Engineer: The site on this molybdenum-pterin binding protein from Oleidesulfovibrio mixes greasy side chains with lysines and hydroxyl groups. How does a minibinder cover the nonpolar surface without stranding the polar groups?

The target sequence is: METSARNTFSGTVTAVTSSAVQSEVVITTASGNQIVTTITNNSRDRLGIAVGKKATALVKAPFVMLEKAAEPSPTSARNAFAGTVTGTIADEVVTEVNGTLQDGTPVCAVITTASAKKLGVEKGAKFIFFFKAPSPILVMD

The 67-residue starting binder is: SSLVVAFLSKENTKPLKDFLKSQGLVEDEKGVFSVSLEDGEEADAAWDKVYAEAEKLGPDDFVLQID

Predicted structure:
């Protein structure tokens, strides 16, 4: 099945922490990257989420953000990964930013062109790629 | 910190645009909505609020970022 999500993180569910209405799910990739997502308890049950299950987190590029940092800014974002820009594709309004995380995982963000210029986005530049826990979509194997 | 929204599709954008305006975001000449916020915690809360509203309004295709 084709999907519009440009970012794919496959691994194993290593933690599930539930409240009355929602669950925090951690997926650990083969390289050790941890993806944190929040889903409803109803979705957890429908998808059969449990520790040990294989799962894939899909993240749409427009919800991936960039930070030019020697140090990450304090935010509530649970998913933050250092990466290097490998290329950009821009129009007047938005810029697609393609990069590679430290473990070789490809990553894609779509940000405004104004932000890309302000941040100095260009091939070879280093950024923190980050996204908030509600944004991933979980798919079970 | 700024909250920034840009639409990637022209379909079904009016309800979210109306919401953004109600939250104080201002549209520029290229159709990009933004608002300045005082700190990172305010920006995180605003991000969550827009995301939750967009989910209620149905699928659309937009950039939602904190600058």

Analyst: Every verdict on binding here comes from assessing predicted structures, so both structures and outcomes are computed rather than measured. At the start, the binder's fourth strand runs past target Pro62, Phe63 and Met65 and reaches Ser115. Its second helix faces target Lys132 and Pro134, and its loop residue Leu8 rests on target Pro62 and Val94.

Engineer: Tell me what leucine in place of Phe62, on the binder's fourth strand, does to affinity.

Analyst: Lowers it, in the prediction. Binder Phe62 lies against target Phe63, whereas leucine only grazes that ring and target Pro62. Binder Val63 picks up target Ile111, but that apparently cannot repay the lost aromatic contact. The starting design stays.

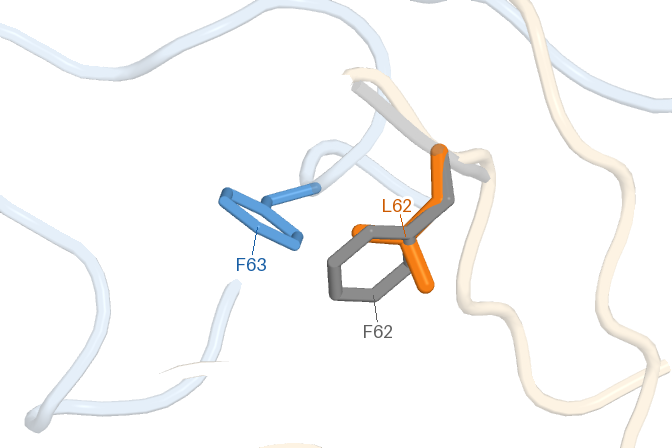
Leucine in place of binder Phe62 near target Phe63, with the old side chain gray, the new one orange and the target blue. The close-ups each come from a single predicted structure, whose polar contacts are dashed; the discussion ignores those that don't recur across predictions.

Engineer: Would glutamate in place of Asp44, with valine in place of Gln65, tighten or loosen the binder's grip?

Analyst: Loosen it greatly, by prediction. On the second helix, Asp44 forms a salt bridge with target Lys132 and hydrogen-bonds to target Ser76. On the fourth strand, Gln65 hydrogen-bonds to target Thr112 and Ser115, which valine's side chain cannot do. The variant has no reliable placement, and neither mutation can be singled out.

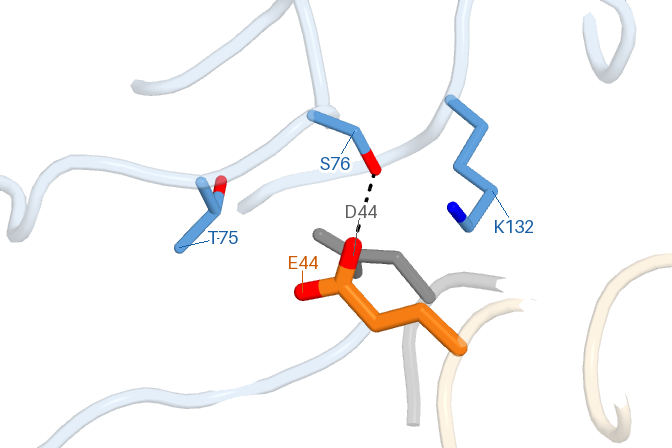
Glutamate in place of binder Asp44, with target Thr75, Ser76 and Lys132.

Engineer: I only have budget for variants that improve binding. Does serine in place of binder Asp44 qualify?

Analyst: It doesn't; predicted binding is about flat. Serine gives up the salt bridge but hydrogen-bonds to target Ser76 and Lys132, suggesting that a small neutral group can stand in for the charge. The mutation is not kept.

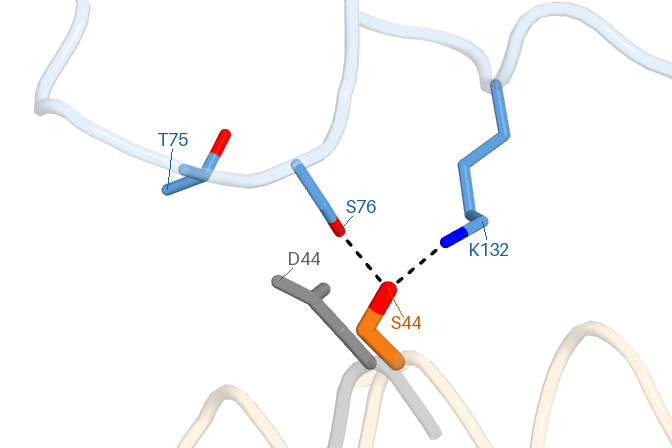
Serine in place of binder Asp44, with target Thr75, Ser76 and Lys132.

Engineer: What do proline in place of Leu8 and methionine in place of Gln65 do to the binder's affinity?

Analyst: They lower predicted affinity sharply, leaving no trustworthy complex. Proline may distort the loop that meets target Pro62 and Val94, and methionine lacks glutamine's hydrogen-bonding amide. Either could be responsible.

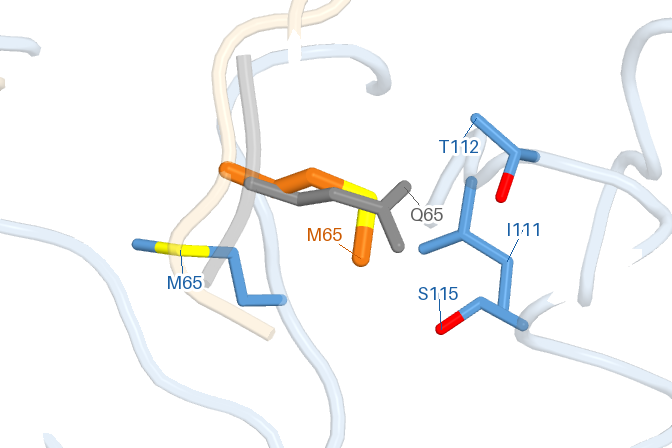
Methionine in place of binder Gln65, with target Met65, Ile111, Thr112 and Ser115.

Engineer: On the binder's second helix, would aspartate in place of Trp47 and histidine in place of Tyr51 tighten or loosen the grip?

Analyst: Loosen it severely, as modelled. Trp47 covers target Met65 and Lys132, while Tyr51 covers target Phe63 and Pro134. Smaller, more polar residues probably forfeit much of that buried surface, though the new arrangement is too uncertain to inspect.

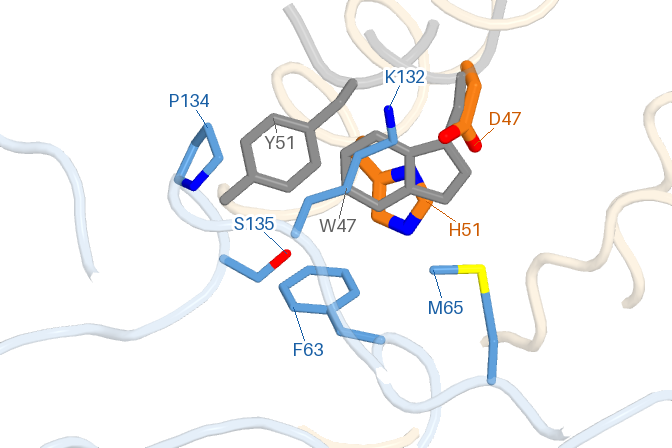
Aspartate in place of binder Trp47 and histidine in place of Tyr51, with target Phe63, Met65, Lys132 and Pro134.

Engineer: Does a binder with leucine in place of both Tyr51 and Phe62 earn a share of my budget?

Analyst: It doesn't; expected binding falls steeply, with no dependable docking. Both replaced rings contact target Phe63. The mutation at binder position 62 costs less alone, so removing the second ring probably compounds the damage.

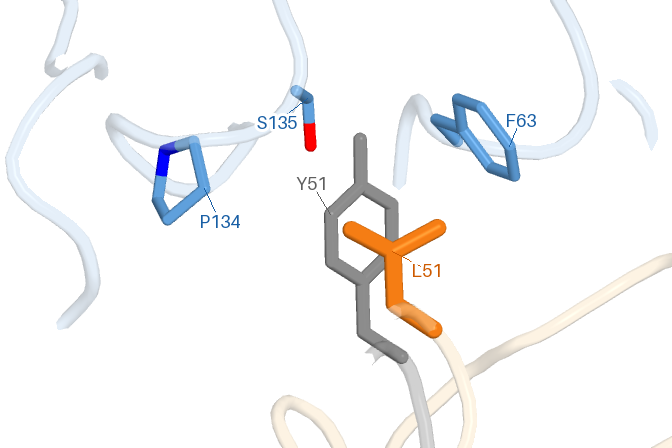
Leucine in place of binder Tyr51, with target Phe63, Pro134 and Ser135.

Engineer: Tell me what leucine in place of Gly40 and phenylalanine in place of Gln65 do to the binder's affinity.

Analyst: They lower computed affinity a great deal. Gly40, in the second helix, has no lasting contact with the target. Phenylalanine removes Gln65's hydrogen bonds and might crowd the site, but without a credible complex the cause stays open.

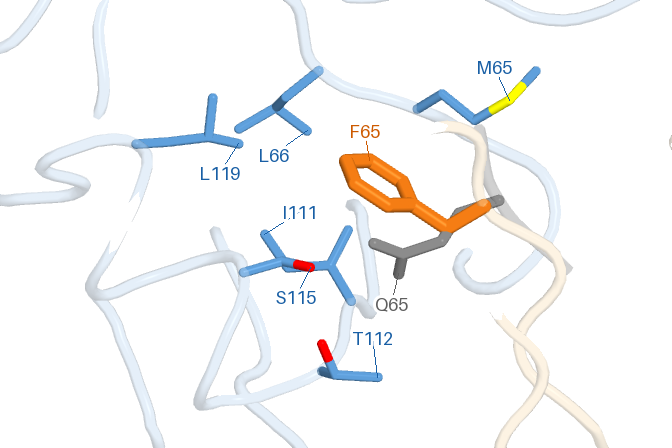
Phenylalanine in place of binder Gln65, with target Met65, Ile111, Thr112 and Ser115.

Engineer: Would tyrosine in place of Ala6, on the binder's first strand, and glutamine in place of Trp47 tighten or loosen things?

Analyst: Loosen them substantially, the prediction says. Tyrosine settles against target Val93 and Val94, which alanine only brushes, and binder Lys30 also reaches Val93. Glutamine hydrogen-bonds to target Lys132 but loses tryptophan's packing. Binder Tyr51 also lets go of target Pro134, and binder Asp44 loses its bond to target Ser76. The losses along the helix seem to outweigh the gains.

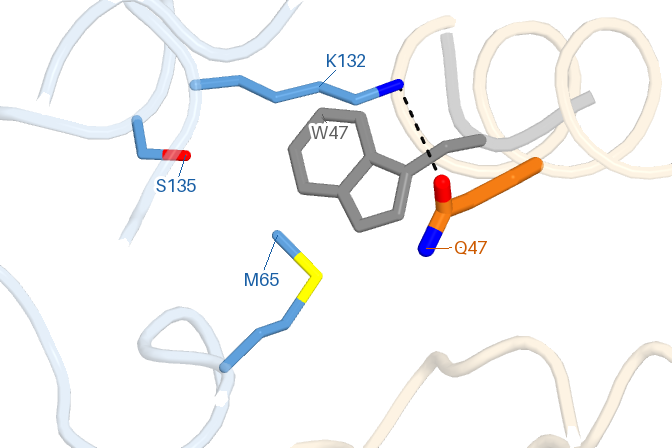
Glutamine in place of binder Trp47, with target Met65, Lys132 and Ser135.

Engineer: Does a binder with phenylalanine in place of Tyr51 and asparagine in place of Gln65 qualify for the budget?

Analyst: It qualifies; predicted binding goes up, making this the best design so far. Phenylalanine loses the hydrogen bond to target Pro134's backbone, but still contacts target Phe63 and Pro134 and adds Ser135. The shorter asparagine keeps only target Met65, and binder Asp44 loses its backbone bond to target Lys132. Those hydrogen bonds appear dispensable, though the contacts don't explain the gain or assign it to one mutation.

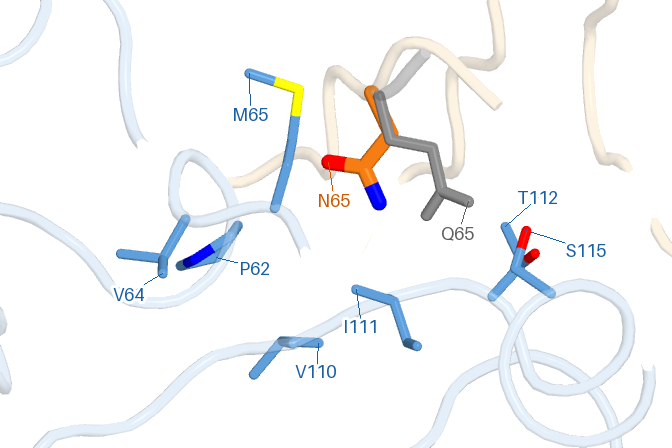
Asparagine in place of binder Gln65, with target Met65, Ile111, Thr112 and Ser115.

Engineer: Building on that binder, what do histidine in place of Asp60 and valine in place of Leu64 do to affinity?

Analyst: They lower it heavily in the model. Asp60, in a loop, forms a salt bridge with target Lys60, which histidine hardly reaches. Leu64 leans on target Phe63 and shares a backbone hydrogen bond with target Pro62; valine keeps only glancing contact. Binder Asn65 also leaves target Met65, and gains elsewhere evidently fail to compensate.

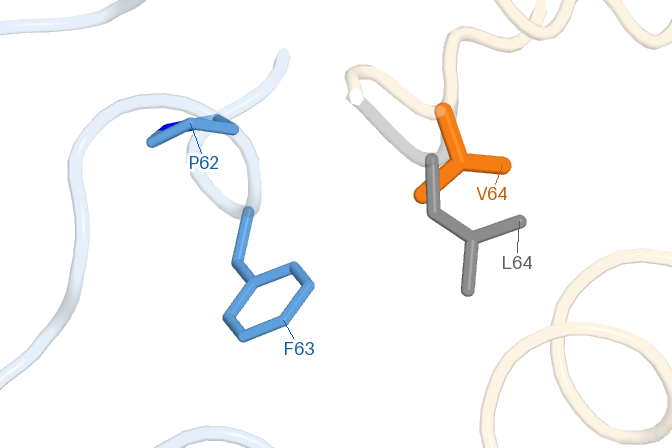
Valine in place of binder Leu64, with target Pro62 and Phe63.

Engineer: Would tryptophan in place of binder Asp44 tighten or loosen the grip?

Analyst: Loosen the predicted grip considerably. Tryptophan spreads across target Met65, Thr75, Phe130 and Lys132, but the salt bridge goes and binder Ile66 loses target Met65. Since serine is tolerated here, bulk or lost polarity is a likelier cause than lost charge alone.

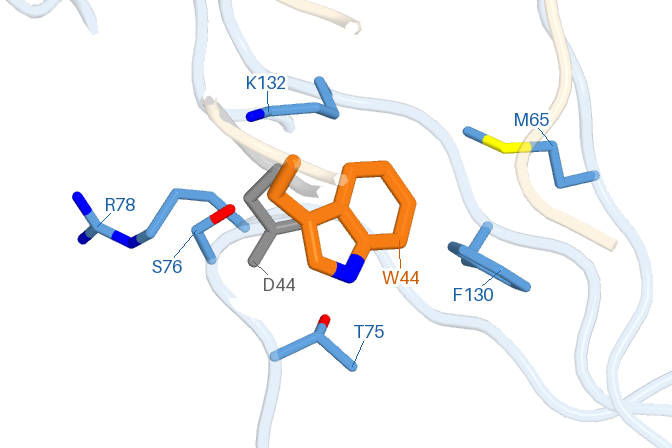
Tryptophan in place of binder Asp44, with target Met65, Thr75, Phe130 and Lys132.

Engineer: Is a binder with phenylalanine in place of Val32 and valine in place of Ile66 worth funding?

Analyst: It isn't; computed binding drops a long way, and the binder's position becomes uncertain. Val32, on the third strand, only skims target Val93 and Thr112, while Ile66, on the fourth, rests on target Met65. Crowding at the first site or shorter reach at the second could be to blame.

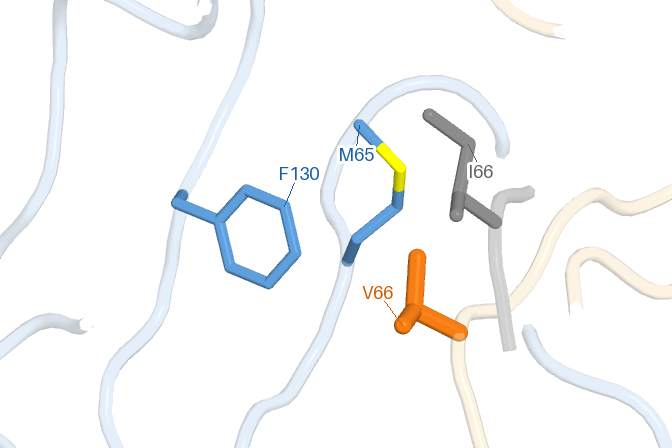
Valine in place of binder Ile66, with target Met65 and Phe130.

Engineer: Tell me what serine in place of Asp44 and leucine in place of Ala46, both on the binder's second helix, do to affinity.

Analyst: They raise predicted affinity, and both join the best design so far. Serine trades the salt bridge for hydrogen bonds to target Ser76 and Lys132. Position 46 has no persistent target contact either way, so leucine might help by supporting the helix. Serine alone is neutral in the earlier trial, which hints at a role for leucine, but the surrounding design differs.

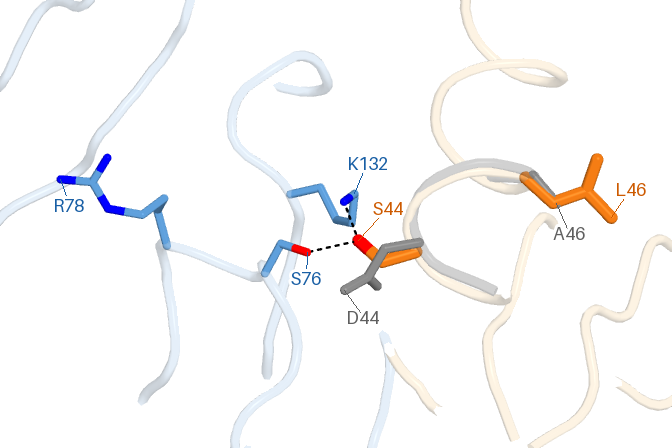
Serine in place of binder Asp44 and leucine in place of Ala46, with target Ser76, Arg78 and Lys132.

Engineer: Would phenylalanine in place of Leu64 and serine in place of Asp67 tighten or loosen that binder's grip?

Analyst: Loosen it drastically, as computed, with no convincing bound arrangement. A rigid ring may not fit where Leu64 meets target Pro62 and Phe63. At the strand's end, serine may miss the hydrogen bond Asp67 makes to target Ser115. This trial cannot separate the two.

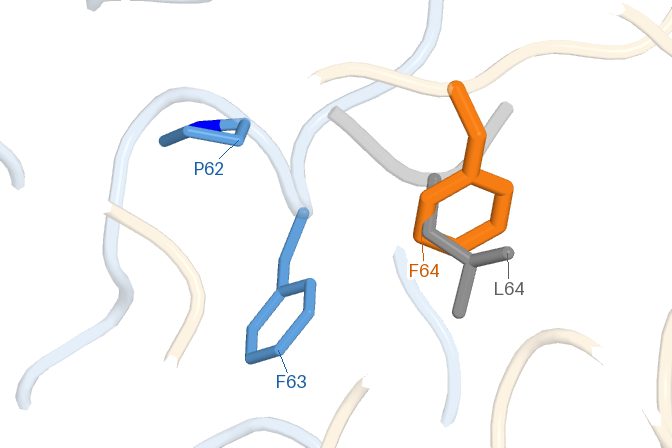
Phenylalanine in place of binder Leu64, with target Pro62 and Phe63.

Engineer: Does phenylalanine in place of binder Val63 make the budget?

Analyst: It doesn't; predicted binding plunges. This fourth-strand valine nestles against target Val110 and Ile111. Both side chains are hydrophobic, so size or shape is the likely problem, although no reliable complex is available to show a clash.

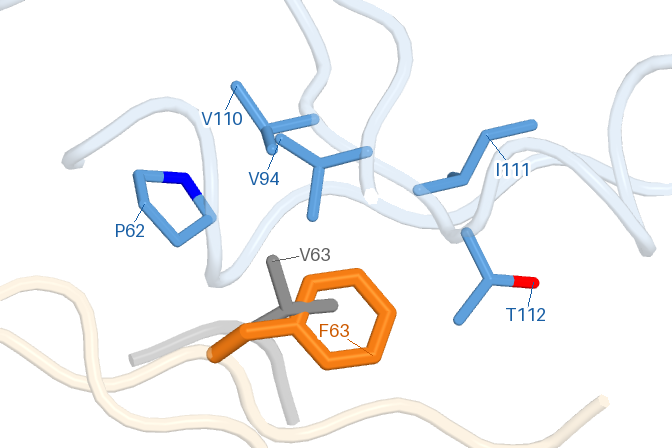
Phenylalanine in place of binder Val63, with target Pro62, Val94, Val110 and Ile111.

Engineer: What do arginine in place of Ser44 and alanine in place of Phe62 do to the binder's affinity?

Analyst: They greatly lower expected affinity and leave the docking unresolved. Arginine would bring a long, positive side chain near target Lys132, while alanine removes the ring that meets target Phe63. Both are plausible liabilities.

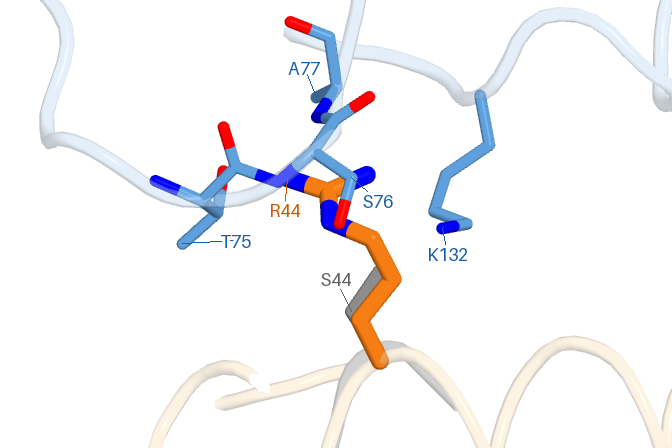
Arginine in place of binder Ser44, laid onto the earlier design's pose, with target Thr75, Ser76 and Lys132.

Engineer: Would proline in place of binder Asp48 tighten or loosen the grip?

Analyst: Loosen it markedly, by prediction, with no settled placement. Proline cannot make Asp48's salt bridge to target Lys132, and it lacks the backbone hydrogen that helps hold a helix together. The harm could come from charge, from disturbing the second helix, or both.

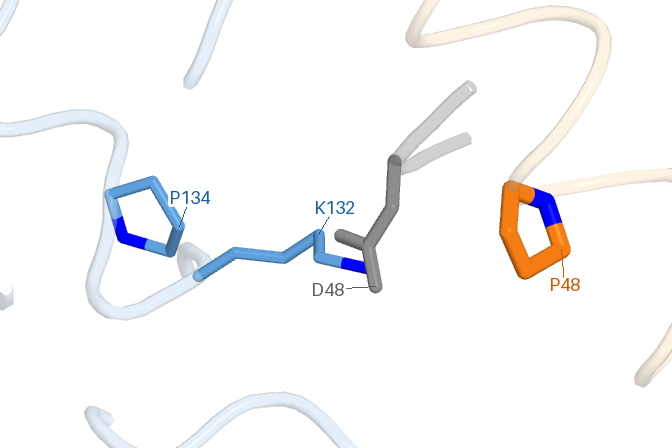
Proline in place of binder Asp48, with target Lys132 and Pro134.

Engineer: On the same budget rule, does phenylalanine in place of binder Pro59 qualify?

Analyst: It qualifies; modelled binding goes up, and the mutation is kept. Neither residue at this loop position holds a contact with the target. Elsewhere, binder Val4 gains target Thr112 and binder Asn65 loses target Met65. The loop may let the adjoining strand settle differently, but the contacts offer no clear explanation.

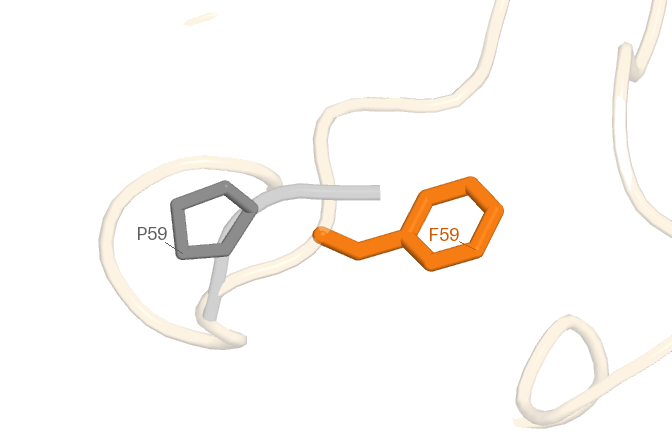
Phenylalanine in place of binder Pro59, with no target residue close enough to draw.

Engineer: Which design comes out best overall?

Analyst: The binder carrying Ser44, Leu46, Phe51, Phe59 and Asn65. It is predicted to bind far better than the start, with a confidently modelled interface.

Its sequence is: SSLVVAFLSKENTKPLKDFLKSQGLVEDEKGVFSVSLEDGEEASALWDKVFAEAEKLGFDDFVLNID

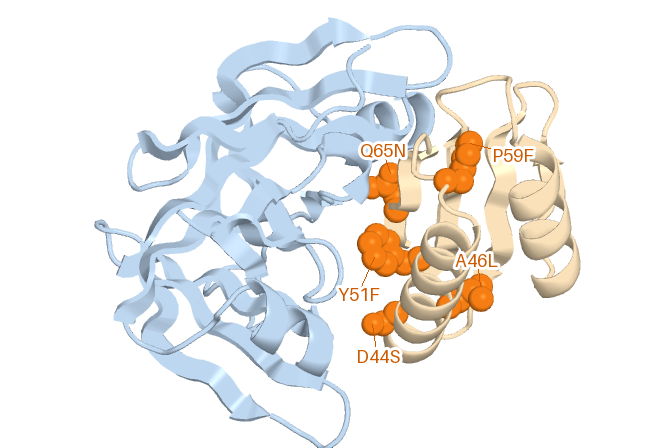
The final complex, with the target pale blue, the binder pale orange and side chains that differ from the start as orange spheres.

Engineer: So what does this target want from a binder?

Analyst: The predictions favor an aromatic center, with binder Phe51 and Phe62 against target Phe63, and binder Trp47 over target Met65 and Lys132. Beside it they favor aliphatic side chains: binder Val63 against target Val110 and Ile111, binder Leu64 with its backbone bond to target Pro62, binder Ile66 on target Met65, and binder Leu8 on target Val94.

The favored design also gives the polar groups partners. Binder Asp48 and Asp60 pair with target Lys132 and Lys60 respectively, and binder Asp67 bonds to target Ser115. Binder position 44 suits a small polar residue, and position 65 seems to suit an amide. Positions without direct contact, such as binder 59, can matter too.

The predictions disfavor large rings at binder 44 or 63, proline at 48, and removing the central aromatics. Many of the other preferences rest on paired mutations, so they are less certain.